# Substitutions in a minibinder against the zinc uptake regulator ZUR

The binder covered a surface of ZUR, the zinc uptake regulation protein of Bacteroidia, made mostly of β-strands, where open backbone edges lay beside hydrophobic and acidic side chains.

Target sequence: MVAKINEITSLLKDKGLNVTEIRRQLVALLWTPGSALTQKEIEEALEQELGSVDRVTLYRNLRLLMEKQVIHQIPMDAQTVKYKLAGAHKKVDHPHFHCSHCDKLLCMPQVKIEENMLPGGFVIQSSHLIIEGVCDLCNIPQKPEEPLKD

Starting 92-residue minibinder: GRRVDSFGGDIVVLVLDDSVDFLAVVIRARELFGIAFRVRVRFNRRTGRIRITSESDDPDARVRARFEGNFLITDVRVRGLRFRFINELSRQ

Backbone model:
């Protein structure tokens, strides 16, 4: 609790950012390893802690935190992005595993993505891989199963 | 179940043709999941047609690809896993 608040404050100061309550709470939501949230999820959580949160103000803070490399934006599909702490990773060019049970987004830096130029005037601007499944902690060992009845 | 605490493999996006064709994805995850497949996505910019060729040693592998604006989305479903590739493309 208090140790987390001190670490968040230090992180923001180290990146040259004023320590505001919205920034502190935003980073706190993402502090747990594997935590990744959409802007809507962040908005809902911040409303619980701070009351009404202006959406434009939230967006500006997310953009600023990305510019200062405090957080990263991970595309989950063409329409959906999630935000997570940057941590020690400078880039988001490795695959991520998304657990459908616990919703954690785990980095897989040991898996590389190789990019090549496309033909005829196309350039790959970004390449992302999301692997969806059930993580080790949520996986229940099974043998030939029959459906359970309610 | 299998543990998923490490993951190895190759994911390759290759340029096949200077006109309208490209190879989007090659996935080799044999050591973790016993799965290897290669997906080639051909896109004809003039007609908007997408043609997918895939190779897999798993008969239940399913591949779909589409464009959403400037994004090529390639979905591969195999053995309870879903591999979603998201490539943002632009013209030079």

The binder's last strand paired with the target along V123 to E132, and its first strand met target E114. All structures and effects on binding came from computational prediction, not measurement.

## R82→Y, R84→Y and S90→D

All three residues made backbone hydrogen bonds to ZUR. R84 also contacted target M76 and D77 and formed a salt bridge with E132, while S90 bonded to target Q125. Relative to the starting design, the mutant was a poorer predicted binder and was dropped. The pose shifted and these backbone bonds survived, but Y84 lacked the salt bridge, one possible cost.

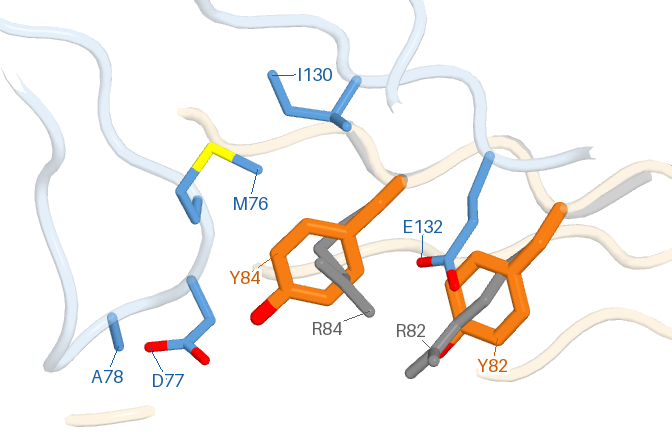
R84→Y and R82→Y, with old side chains gray, new ones orange, and target M76, D77, A78, I130 and E132 blue. Throughout, dashed lines are the polar contacts of just the one model drawn; the text goes by what most predictions agree on, which may be fewer bonds.

## G9→D and D10→N

Loop residue G9 grazed target V111 and K112; D10 had no lasting contact. Given both substitutions, the mutant was expected to surpass the starting design, and it became the current lead. N10 settled against target V111, and binder L16 against target P119, either of which may have helped.

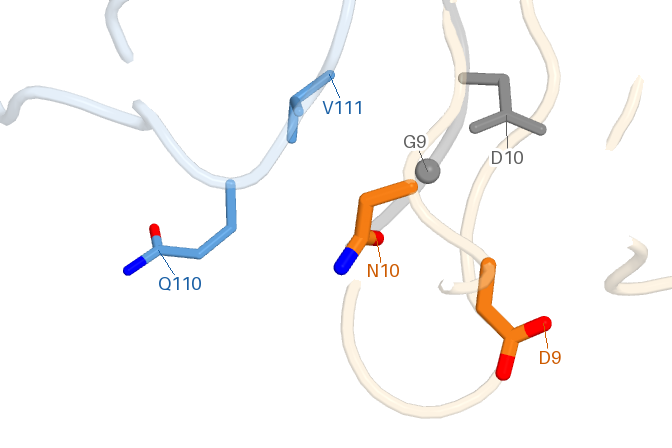
G9→D and D10→N near target Q110 and V111, with the old binder overlaid on the new pose.

## E88→R

In the last strand, E88 paired with the backbone of target Q125 and S126, rested against Q125 and made another hydrogen bond to S126. The predicted effect was neutral, so E88 stayed. Arginine lost only the extra bond, which appeared dispensable.

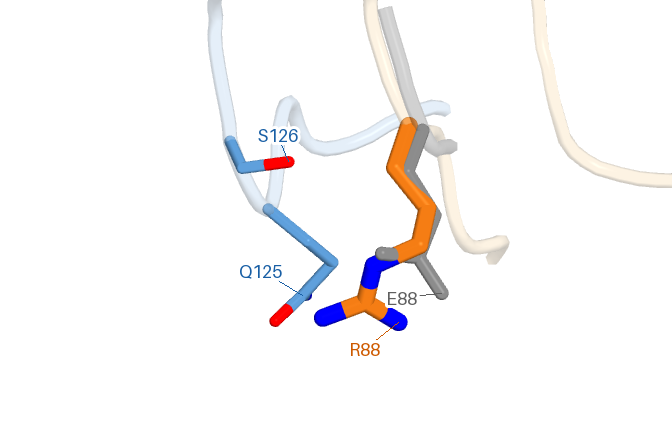
E88→R beside target Q125 and S126.

## I73→F, F85→L and E88→L

I73 touched target A78, F85 target L129, and E88 target Q125 and S126. When these substitutions entered the current lead, predicted affinity fell. Each replacement kept its partners, but the extra S126 bond and neighbouring contacts with target M76, A78 and F122 disappeared. No single substitution could be blamed.

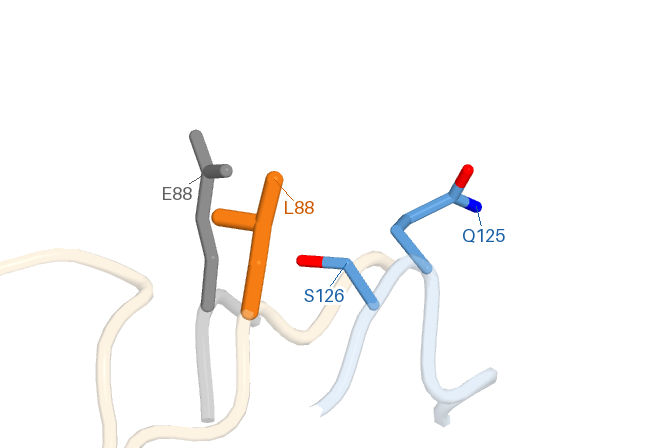
E88→L beside target Q125 and S126.

## S90→F

S90 paired with the backbone of target V123 and hydrogen-bonded to Q125. With phenylalanine, the modelled hold on ZUR loosened. The ring lay against Q125 but could not bond to it, suggesting that a small hydroxyl suited this site better.

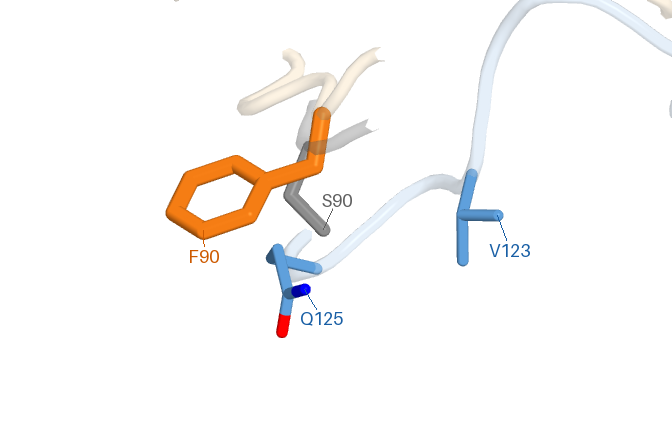
S90→F beside target V123 and Q125.

## V12→D

In the first strand, V12 made backbone bonds to target K112 and E114. Aspartate was predicted to make the design bind better and was carried forward. D12 itself had no steady contact: the pose shifted, and binder residues 24 to 26 engaged target E114 to N116. The gain may have come from this rearrangement.

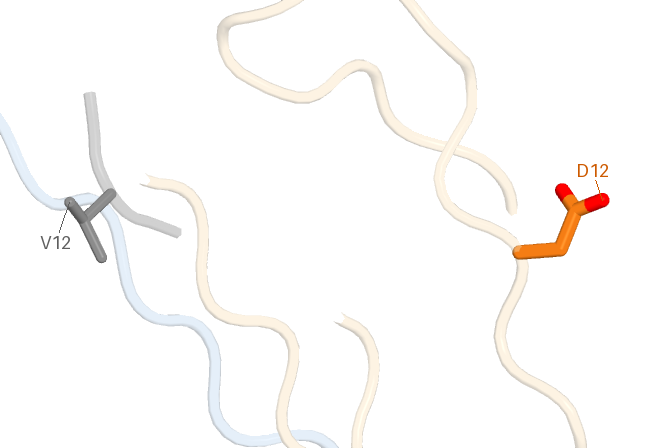
V12→D, with the old binder overlaid on the new pose and no target residue near enough to draw.

## F22→H, E68→D and G69→R

F22 lay against target L118 and E68 against target A78, while G69 had no regular partner. Relative to the current lead, the mutant was a better predicted binder, and all three substitutions were kept. H22 left the interface, D68 retained A78, and R69 reached target Q79. The pose moved again, with binder I11 replacing residues 24 to 26 along the target strand. Either that pairing or the new loop contact could have contributed.

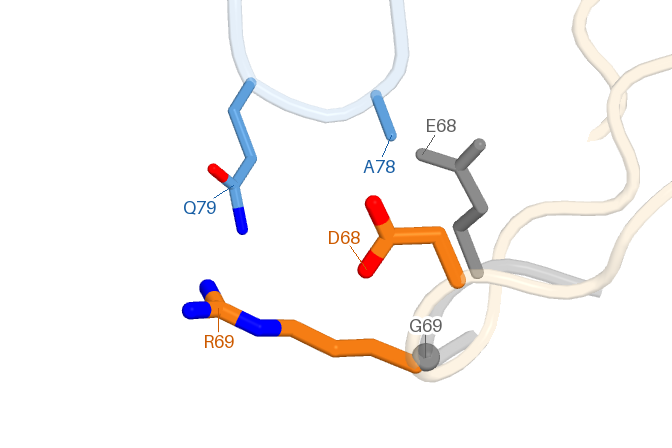
E68→D and G69→R beside target A78 and Q79.

## E88→K

E88 still bonded to target Q125 and S126. Given lysine, the mutant was expected to equal the current lead, and it was not adopted. Backbone pairing persisted and apparently mattered more than charge.

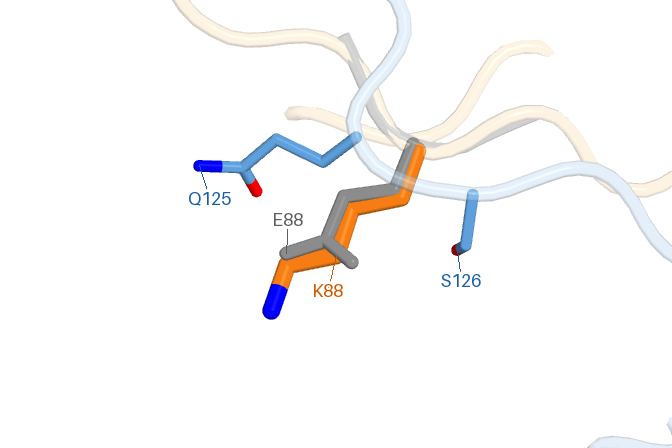
E88→K beside target Q125 and S126.

## D17→G, F83→V and R91→S

D17 touched target G120 and bonded to G121; F83 and R91 leaned on target I131 and F122, respectively. The computed effect was strongly unfavorable. V83 reached target L129 and I131, but G17 only brushed ZUR, S91 disengaged, and binder I11 lost its pairing. Shortening these side chains probably removed several supports at once.

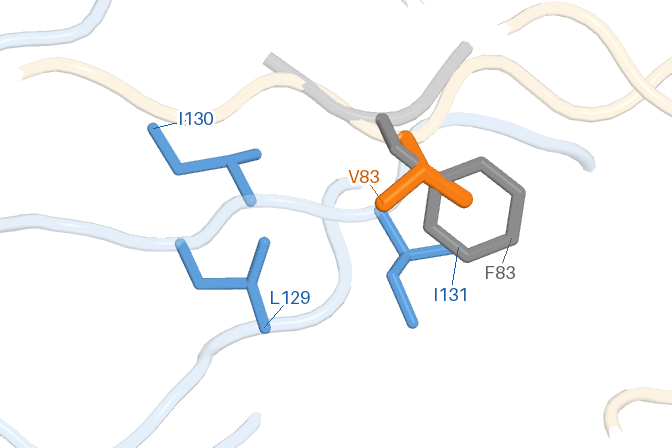
F83→V beside target L129, I130 and I131.

## L14→M

In the first strand, L14 rested on target N116. When methionine was put in, predicted affinity held, and the lead was unchanged. M14 made the same contact, as seemed reasonable for a similarly sized nonpolar residue.

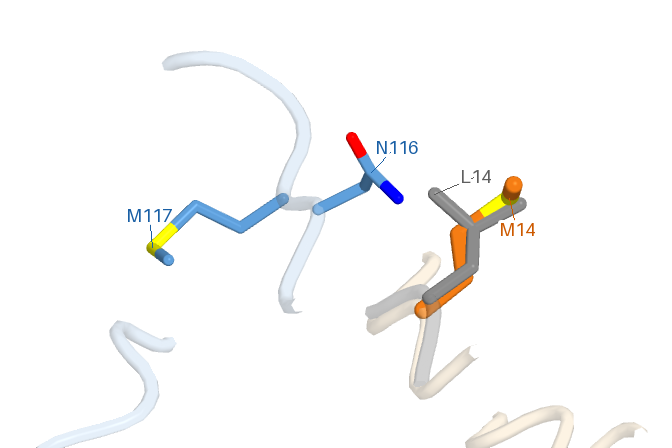
L14→M beside target N116 and M117.

## I11→E

I11 paired with target K112 and E114 and nestled against I113 and L129. With glutamate, the modelled grip loosened greatly. E11 lost these contacts, binder V13 came unpaired, and the pose shifted. A carboxylate was probably too costly to bury against those hydrophobic residues.

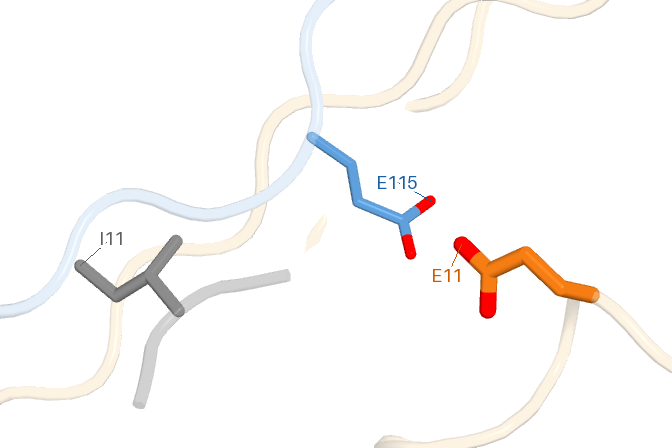
I11→E near target E115, with the old binder overlaid on the new pose.

## F83→Y, R84→E and E88→I

F83 touched target I131, R84 formed a salt bridge with target D77, and E88 bonded to target Q125 and S126. The substitutions were predicted to make the design bind far worse. Y83 kept I131 and I88 met target H128, but the bridges from binder R84 and R66 to D77 both vanished. Placing E84 near acidic target residues was a plausible cause, though not isolated.

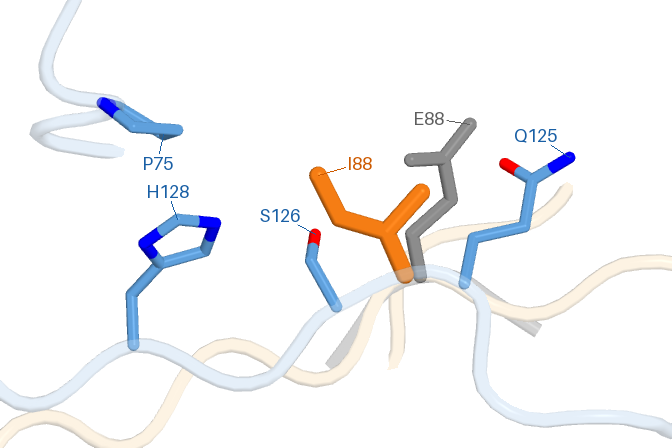
E88→I among target P75, Q125, S126 and H128.

## L32→G and Q92→T

Loop residue L32 covered target V111 and I131; terminal Q92 bonded to target G121 and touched V123. Relative to the current lead, this was a much poorer predicted binder. G32 made no lasting contact, T92 only skimmed G121, and the first strand lost bonds as the pose shifted. Lost hydrophobic cover and a loosened terminus may both have counted.

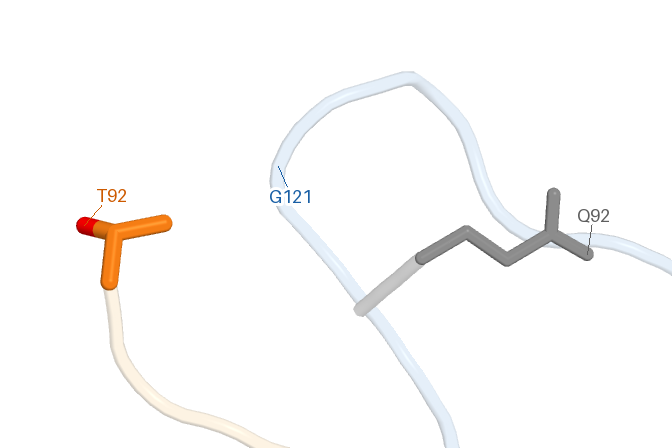
Q92→T near target G121, with the old binder overlaid on the new pose.

## E88→R in the later lead

E88 retained its bonds to target Q125 and S126. Given arginine in this background, the mutant was expected to match the current lead, which stayed. Again only the extra S126 bond was lost.

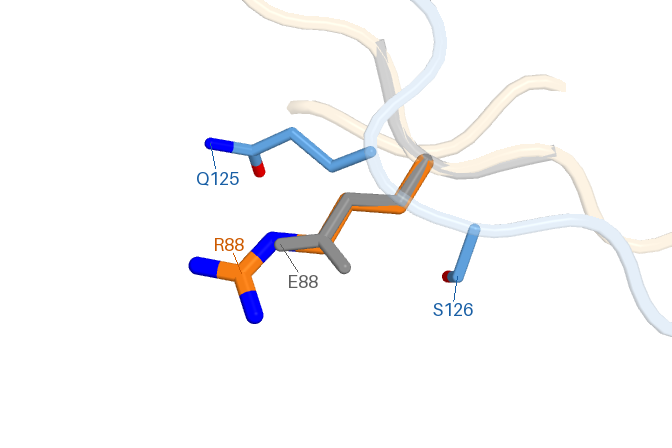
E88→R beside target Q125 and S126.

## F85→L, E88→R and Q92→E

F85 contacted target L129, E88 target Q125 and S126, and Q92 target G121 and V123. The combination was predicted to be unfavorable. L85 kept L129, E92 no longer packed against G121, and binder R84 switched from target D77 to E132. Since E88→R alone had been neutral, suspicion fell on the smaller L85 or the charged E92.

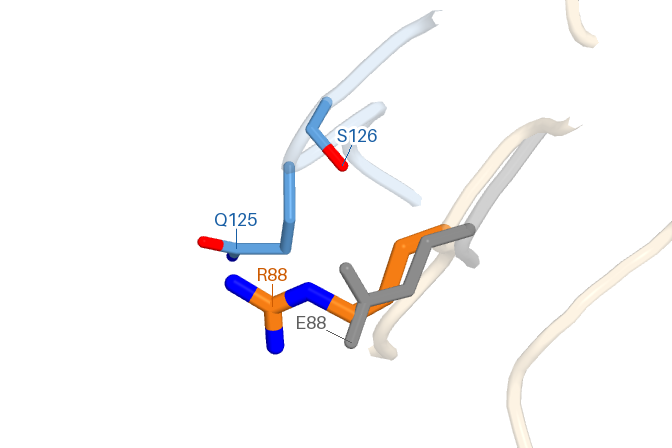
E88→R beside target Q125 and S126.

## R84→I

R84 bridged to target D77 and paired with the backbone of I130. When isoleucine replaced it, computed affinity fell. The backbone bond remained, but D77 lost its bridges to both this position and binder R66, pointing to a role for positive charge here.

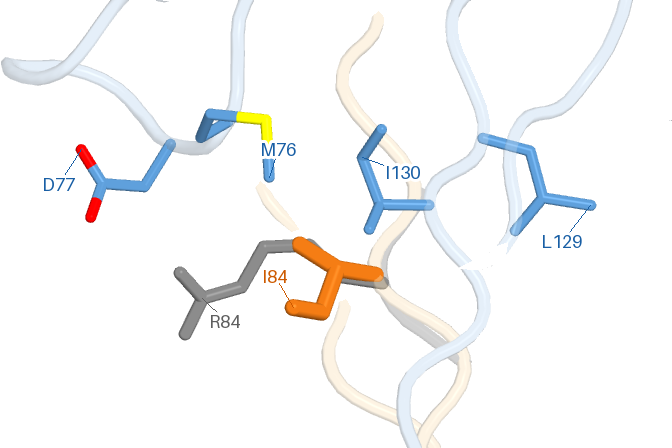
R84→I among target M76, D77, L129 and I130.

## V15→Q, R82→G and I86→T

V15 paired with target N116 and L118 and touched M117 and I124. R82 formed a salt bridge with target E132, and I86 covered target P75 to D77. With these substitutions, the predicted hold slackened sharply. Q15 made only glancing contacts, while G82 and T86 kept just their backbone bonds, so lost packing, pairing and charge probably added up.

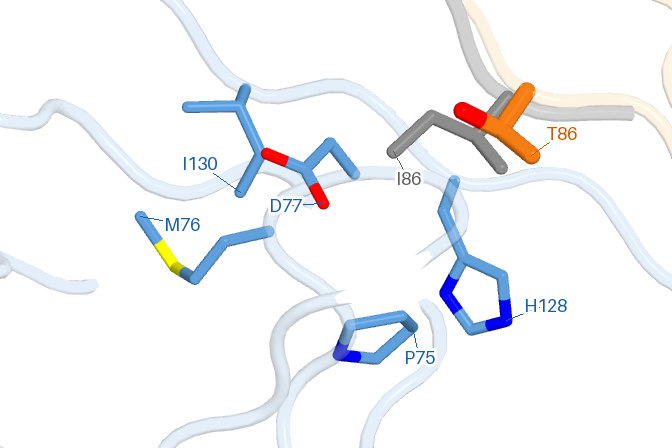
I86→T among target P75, M76, D77, H128 and I130.

## D12→K and I86→Q

D12 now sat near the like charge of target E114, and I86 lay across target P75 to D77. The pair was predicted to make the design bind worse. K12 reached E114, but Q86 kept only its backbone bond to target H128. Lost packing may have outweighed any relief of repulsion.

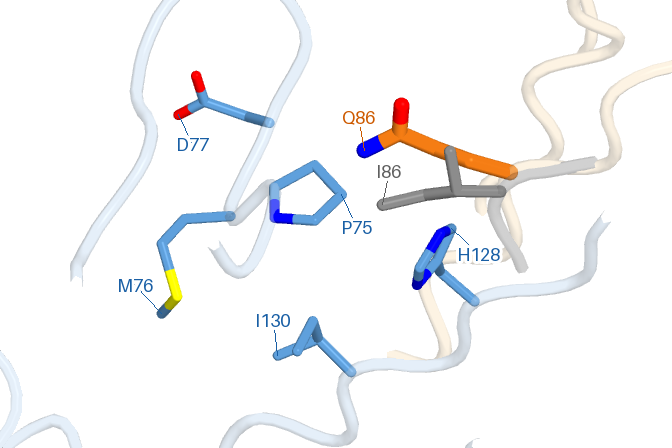
I86→Q among target P75, M76, D77, H128 and I130.

## The final design and the preferences of ZUR

The best design carried G9→D, D10→N, V12→D, F22→H, E68→D and G69→R, and was predicted to bind far better than the start.

Final sequence: GRRVDSFGDNIDVLVLDDSVDHLAVVIRARELFGIAFRVRVRFNRRTGRIRITSESDDPDARVRARFDRNFLITDVRVRGLRFRFINELSRQ

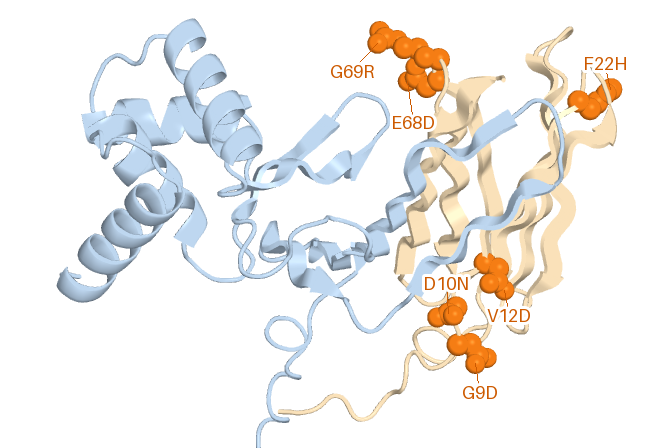
The final complex, with ZUR pale blue, the binder pale orange and the substituted side chains as orange spheres.

The predictions favored a binder that paired both its first and last strands with ZUR and backed them with hydrophobic side chains. Single substitutions supported nonpolar I11, positive R84 near target D77, and small, hydrogen-bonding S90. Combined substitutions suggested, less certainly, keeping hydrophobic V15, L32, F83, F85 and I86, along with the contacts of D17, R82, R91 and Q92.

Binder position 88 tolerated either charge, and position 14 accepted methionine. The changes to avoid were an acid at position 11, loss of positive charge at 84, a bulky ring at 90, and probably smaller or more polar residues at the hydrophobic contacts.